The starting design is a 63-residue minibinder that lies against a universal stress protein, pairing its first strand with a strand of the target.

Target sequence: MLKRILIAVDGSDHAHKALEQAVVLAESLKQPASLIIVHVNPSISLNEPALGVDLEARIAEEGQHIIQPVNELLAARSVHYETLLIAGDPVNEICRVAKDRSCDLIVMGTAGKSMLAEIVVGSVSHGVLKHAGCPVITVK

Starting binder: NRPTIYVPFEIFVKKEDATEKVIEEKLNLKLSIISDFEGVEAGPPQIFEGDDGYELRYDLKIN

This is the structural model for those sequences.
Amino acid sequence: MLKRILIAVDGSDHAHKALEQAVVLAESLKQPASLIIVHVNPSISLNEPALGVDLEARIAEEGQHIIQPVNELLAARSVHYETLLIAGDPVNEICRVAKDRSCDLIVMGTAGKSMLAEIVVGSVSHGVLKHAGCPVITVK
Amino acid sequence: NRPTIYVPFEIFVKKEDATEKVIEEKLNLKLSIISDFEGVEAGPPQIFEGDDGYELRYDLKIN
């Protein structure tokens, strides 16, 4: 039975469509599920923290840009959700959160922030599909 | 009227794990998960063989 749905967002139109579809799916459930909205900032490395840099502040600043549209979309909906803002490799962190939070389903866009077709042909979504322990829905 | 929306539902099975029984079990698990929804239908299963495993796909129909 589905209880937790992870939605990966990066501020792109594809990620926003993926979020919209995930909400529709969650509202179609016979039993309520919680949404976990995850954004992974790939520009900040967890392996080599910079001296004197407040990692939390950097994550929060970018996170506000990504999360505001999420809050606007969900403001009038009857779904429980939380947001996670993480730095690191998107594939690894999405799969780790899905495992650690016992997510039953991952929803994400097929393209990321980049409009370059070769780069955004779902390299993150394909990696997540290959490494996740649960099913994945990709939204075009 | 809203158009019907199709959304791919996918599972990956590593090649070293891919027996006929395991693939059938994963396909049945998908159907069990889909049954938790109202108003969502799944199309026929599609199986795609890649270099390192199989992608099992159902197109979900959202009305």

All structures and outcomes here are computed predictions, untested by experiment.

Along that first strand, binder Glu10 shares a backbone hydrogen bond with target Val136, while binder Val7, Phe9 and Ile11 cover target Leu105, Pro135 and Ile137. Binder Phe12, Asp52 and Glu55 gather around Leu129 and Lys130 on a target helix. The end of the binder's helix and the following loop, Ile33 to Glu38, meet the target's N-terminus and its stretch from Leu25 to Lys30. Each variant is built on and compared with the reference, the best design so far.

The first variant, with glutamine in place of binder Phe9 and glutamate in place of Asp36, shows a loss of predicted affinity. In the reference, Phe9 rests on target Leu105, Pro135 and Ile137, and Asp36 hydrogen-bonds to the backbone of target Leu2. The variant cannot be placed reliably on the target. Either added polarity at position 9 or extra length at 36 could be responsible.

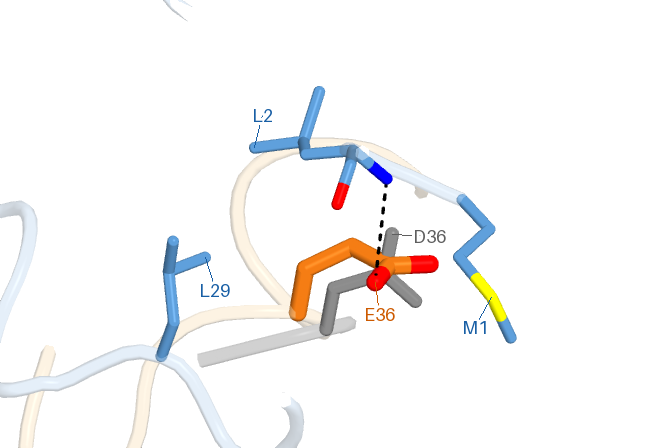
Glutamate (orange) in place of binder Asp36 (gray), with target Met1, Leu2 and Leu29 in blue. These views use one predicted model apiece and draw its polar contacts as dashes; a bond that most other predictions lack is treated as absent in the text.

Think of aspartate in place of binder Glu38 as roughly neutral for predicted binding. Both versions of this loop residue lean on target Lys30 and make a backbone-to-backbone hydrogen bond with target Ser28, which a shorter side chain need not disturb. The reference keeps Glu38.

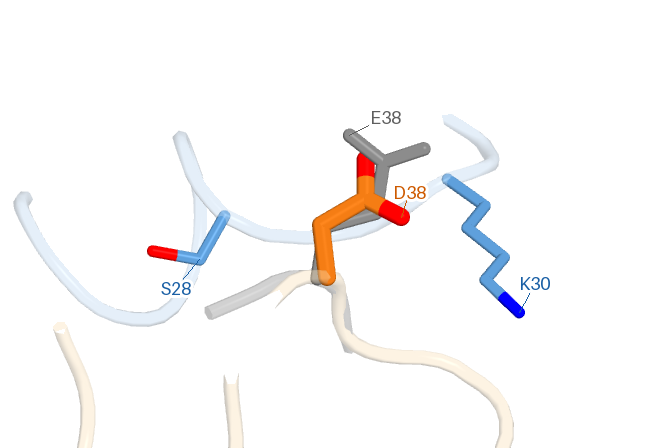
Aspartate in place of binder Glu38, beside target Ser28 and Lys30.

The forecast for arginine in place of binder Phe12 is a large setback. The phenyl ring lies against target Leu129 and Lys130, and without it no dependable binding arrangement emerges. Arginine probably covers the leucine poorly, and it brings a positive charge toward the lysine.

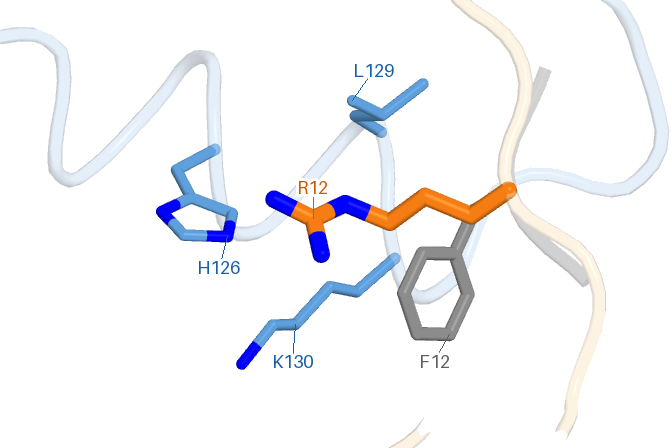
Arginine in place of binder Phe12, overlaid on the reference pose near target His126, Leu129 and Lys130.

Valine in place of binder Ile5, together with leucine in place of Asp52, lowers predicted affinity. Ile5 touches target Gln21 from the first strand, while Asp52 reaches from a loop to form a salt bridge with target Lys130. Valine is smaller and leucine cannot pair charges, but the variant's placement is uncertain and the two effects cannot be separated.

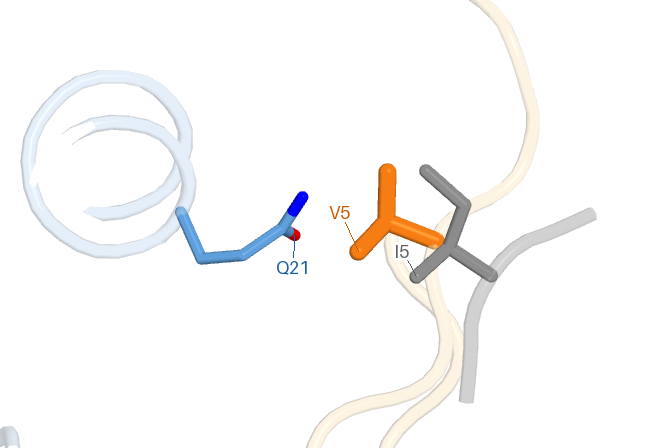
Valine in place of binder Ile5, overlaid on the reference pose beside target Gln21.

Think of asparagine in place of binder Phe37, with serine in place of Val40, as a major downgrade to modelled binding. Phe37 nestles among target Leu2, Leu25, Ser28 and Leu29, whereas Val40, on the second strand, has no persistent target contact. The variant finds no clear position. Losing the ring among those leucines is the likelier cause, though serine could also weaken the binder's own sheet.

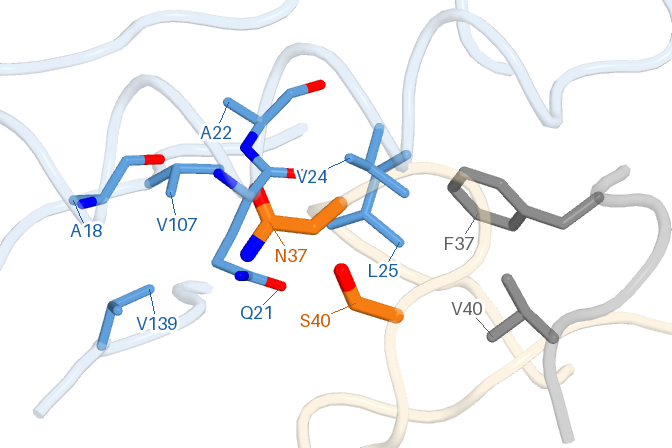
Asparagine and serine in place of binder Phe37 and Val40, overlaid on the reference pose with target residues including Gln21, Val24, Leu25 and Val139.

For leucine in place of binder Asp36, the prediction is a severe setback. At the end of the binder's helix, Asp36 touches target Met1, hydrogen-bonds to the backbone of target Leu2 and pairs its own backbone with that of target Lys30. Leucine has a similar shape, but its side chain cannot hydrogen-bond, which may be why the modelled complex becomes unreliable.

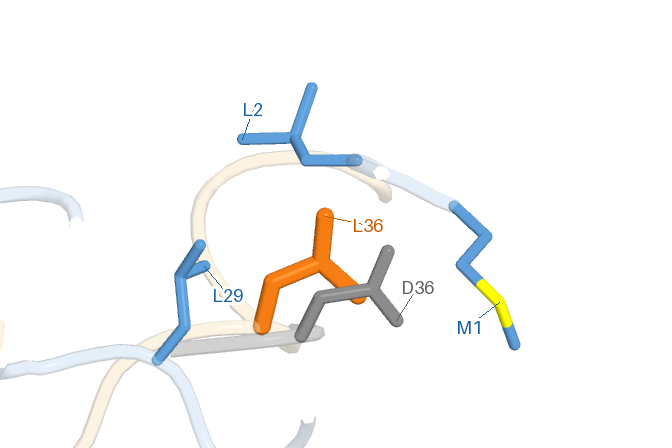
Leucine in place of binder Asp36, near target Met1, Leu2 and Leu29.

Isoleucine in place of binder Glu55 brings a gain in predicted affinity. This position on the fourth strand contacts target Leu129 both before and after the mutation. The likely difference is the quality of that contact: a branched hydrocarbon suits a leucine better than a carboxylate, which prefers water. Isoleucine also sits comfortably in strands. This variant becomes the reference, and Ile55 is carried forward.

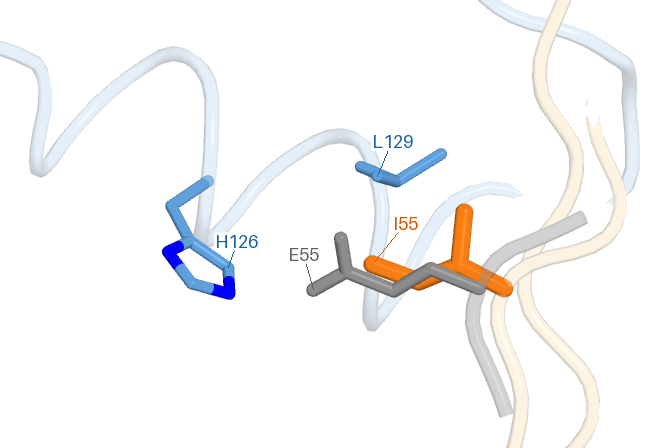
Isoleucine in place of binder Glu55, beside target His126 and Leu129.

Think of lysine in place of binder Phe9, with tryptophan in place of Asp36, as a steep downgrade to expected binding. One mutation puts a charge where a ring covers target Leu105, Pro135 and Ile137. The other puts bulk where a small acid bonds to the backbone of target Leu2. Either could do harm, and there is no trustworthy structure of the complex to distinguish them.

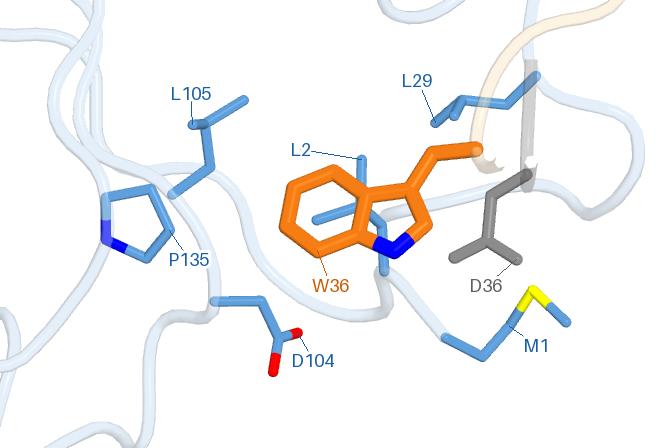
Tryptophan in place of binder Asp36, with target Met1, Leu2, Leu29, Asp104, Leu105 and Pro135.

Tryptophan in place of binder Asp52 amounts to a large predicted setback. The salt bridge to target Lys130 is no longer possible, and the binder's position becomes doubtful. Both variants lacking this aspartate fare worse, which suggests that its charge matters, although the size of tryptophan may add to the cost.

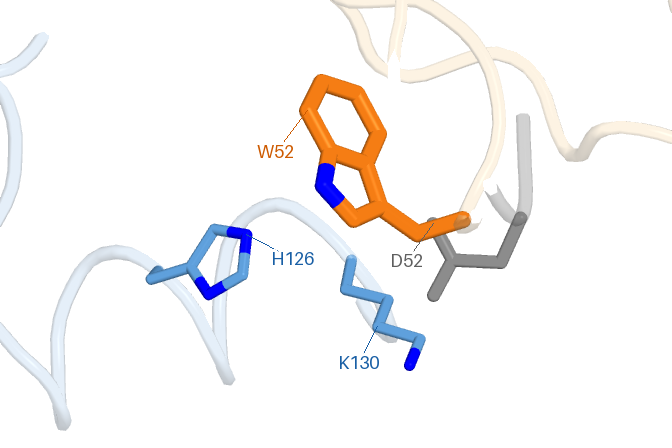
Tryptophan in place of binder Asp52, near target His126 and Lys130.

With asparagine in place of binder Ile33, predicted affinity falls sharply. Ile33 extends from the binder's helix to target Leu2 and Pro135, bridging nonpolar residues that lie far apart in sequence. The variant has no convincing fit. Asparagine is similar in size, so the probable trouble is burying an amide against hydrocarbon.

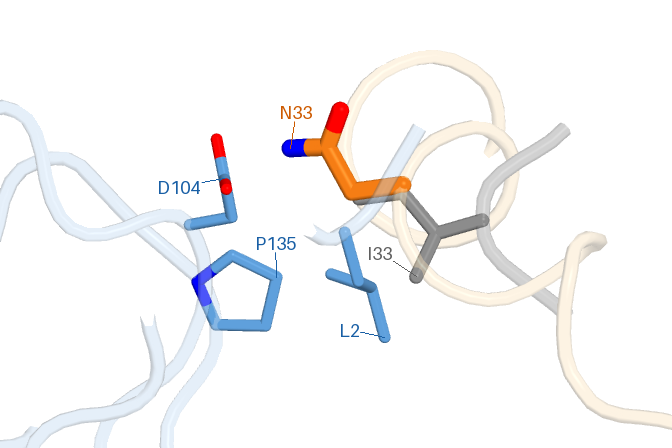
Asparagine in place of binder Ile33, near target Leu2, Asp104 and Pro135.

Think of glutamine in place of binder Asn1 as making little difference to computed binding. Neither residue holds a lasting contact with the target. Elsewhere, binder Pro8 regains a contact with target Thr138 seen in the starting design, and binder Ile11 loses one with target Pro135, to no clear net effect. The reference keeps Asn1.

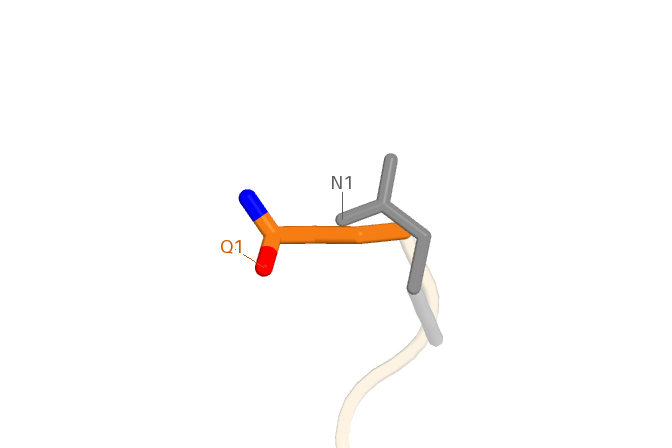
Glutamine in place of binder Asn1, with no target residue close enough to draw.

For arginine in place of binder Phe12, now tried alongside Ile55, the prediction is again a large setback. The ring's packing against target Leu129 and Lys130 is removed, and the binder cannot be positioned with confidence. Having Ile55 on the same target leucine apparently does not compensate.

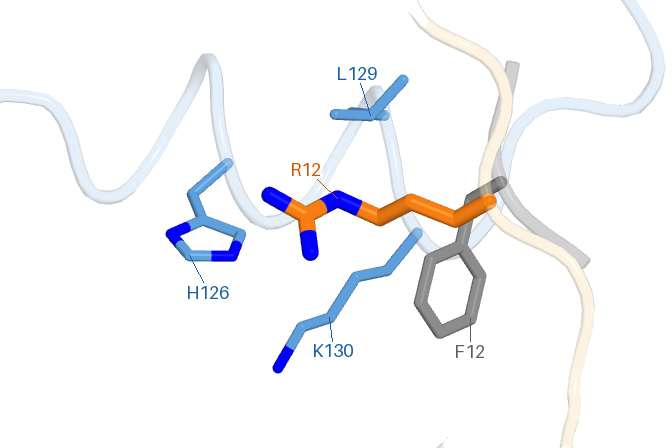
Arginine in place of binder Phe12, superimposed on the reference pose with target His126, Leu129 and Lys130.

Tyrosine in place of binder Asp36 gives a loss of predicted affinity. Tyrosine keeps the backbone pairing with target Lys30 and rests against target Met1 and Leu2, but it hydrogen-bonds to the backbone of Met1 instead of Leu2. A reference hydrogen bond between binder Arg2 and target Ser28 also disappears. Together with the other mutations at position 36, this suggests that added packing does not replace aspartate's short polar link to Leu2.

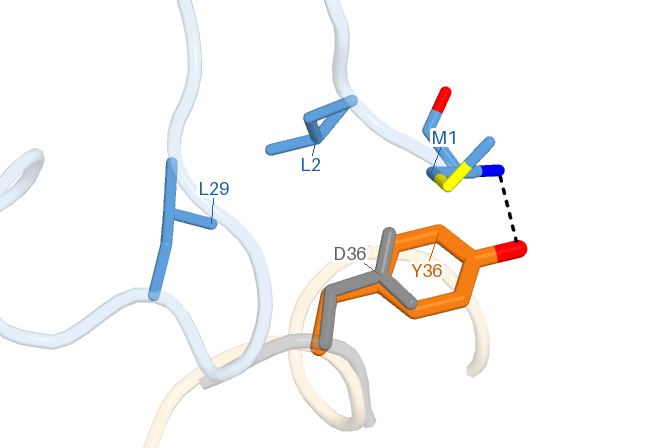
Tyrosine in place of binder Asp36, beside target Met1, Leu2 and Leu29.

Think of glutamine in place of binder Phe37 as a heavy downgrade to predicted binding. An amide replaces the ring that sits among target Leu2, Leu25, Ser28 and Leu29, and no reliable complex results. Because this mutation comes alone, it supports the earlier inference that this leucine-rich hollow needs a hydrophobic occupant.

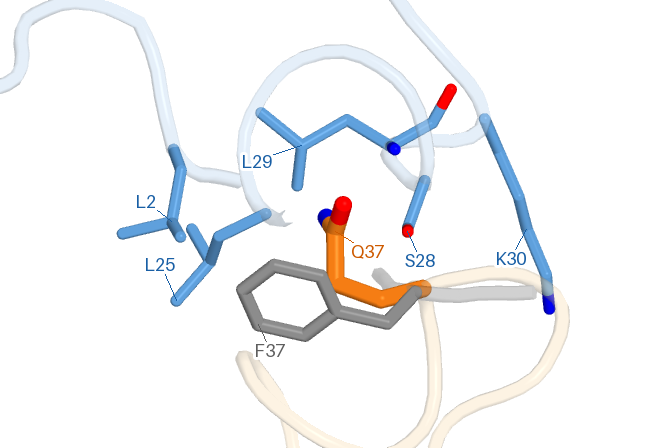
Glutamine in place of binder Phe37, overlaid on the reference pose among target Leu2, Leu25, Ser28, Leu29 and Lys30.

The forecast for leucine in place of binder Phe9 is an improvement. Leucine stays on target Pro135 and Ile137 but no longer reaches target Leu105, so the contacts alone do not explain the gain. Perhaps a smaller nonpolar side chain settles more easily beside the paired strands. The new reference carries Leu9 and Ile55.

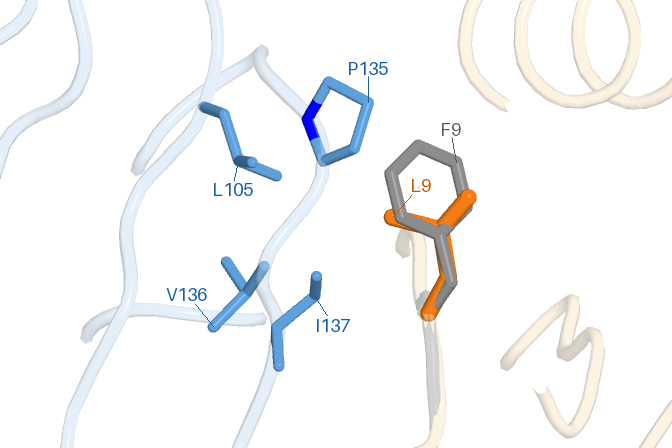
Leucine in place of binder Phe9, with target Leu105, Pro135, Val136 and Ile137.

Isoleucine in place of binder Leu9 leaves predicted affinity about level. It keeps target Pro135 and Ile137 and restores the contact with target Leu105. Aliphatic character and moderate size therefore seem to matter more than reaching Leu105. The reference retains Leu9.

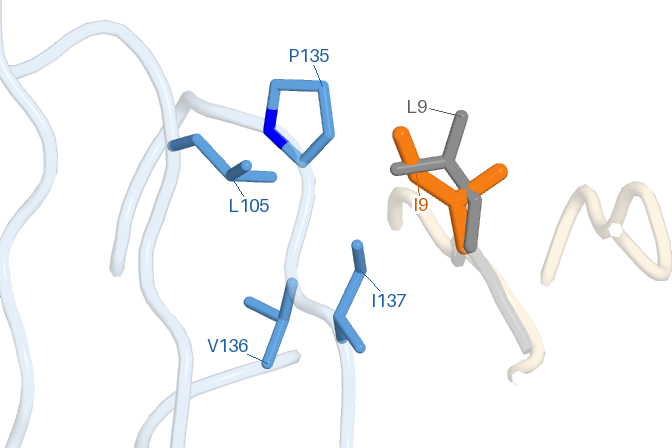
Isoleucine in place of binder Leu9, with target Leu105, Pro135, Val136 and Ile137.

Think of leucines in place of binder Ile5 and binder Lys30 as a large upgrade to predicted binding. In the current reference Ile5 touches target Val24, whereas Leu5 spreads across target Gln21, Val24 and Leu25. On the binder's helix, Lys30 has no consistent target contact, but Leu30 reaches target Pro135, as its neighbour, binder Leu29, now does too. Binder Ile62 gives up its contact with target Leu25. Broader nonpolar coverage plausibly explains the gain, though neither mutation can be credited alone. Both are carried forward.

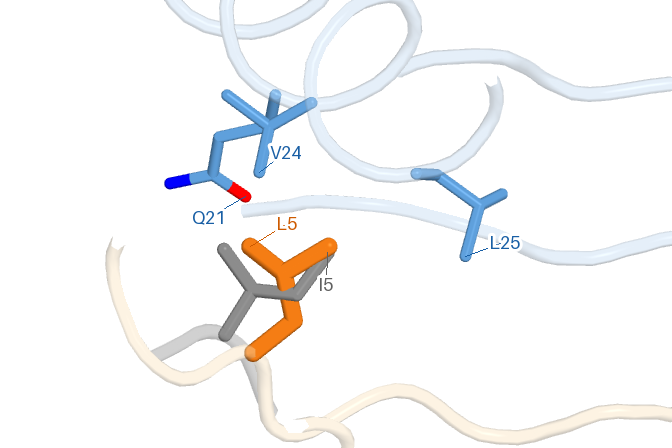
Leucine in place of binder Ile5, beside target Gln21, Val24 and Leu25.

This last variant is the best overall, differing from the start by Leu5, Leu9, Leu30 and Ile55. It is predicted to bind far better than the starting design, and its interface is modelled with confidence.

Final binder: NRPTLYVPLEIFVKKEDATEKVIEEKLNLLLSIISDFEGVEAGPPQIFEGDDGYILRYDLKIN

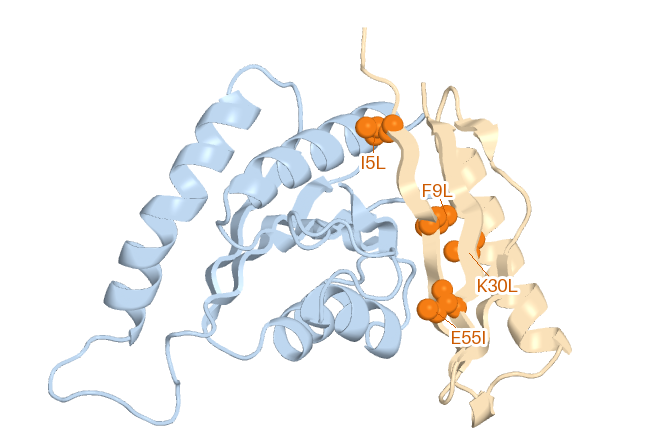
The whole final complex, with the target in pale blue, the binder in pale orange and the side chains that differ from the start as orange spheres.

The predictions favor a binder that pairs a strand with the target backbone at Val136 and covers the nearby nonpolar surface with well-fitted hydrophobic side chains. Binder Phe37 fills the hollow formed by target Leu2, Leu25 and Leu29, and binder Ile33 bridges target Leu2 and Pro135. Binder Phe12 and Ile55 cover target Leu129. At binder position 9, leucine or isoleucine is preferred to phenylalanine over target Pro135 and Ile137. Leucines at binder positions 5 and 30 are favored as a pair.

Two binder positions appear to need a small acid: Asp36 for the backbone of target Leu2, and Asp52 for the charge of target Lys130. Binder positions 1 and 38 tolerate the conservative changes tried. The predictions argue against polar or charged side chains at binder positions 9, 12, 33 and 37, and against trading Asp36 or Asp52 for something greasy or bulky.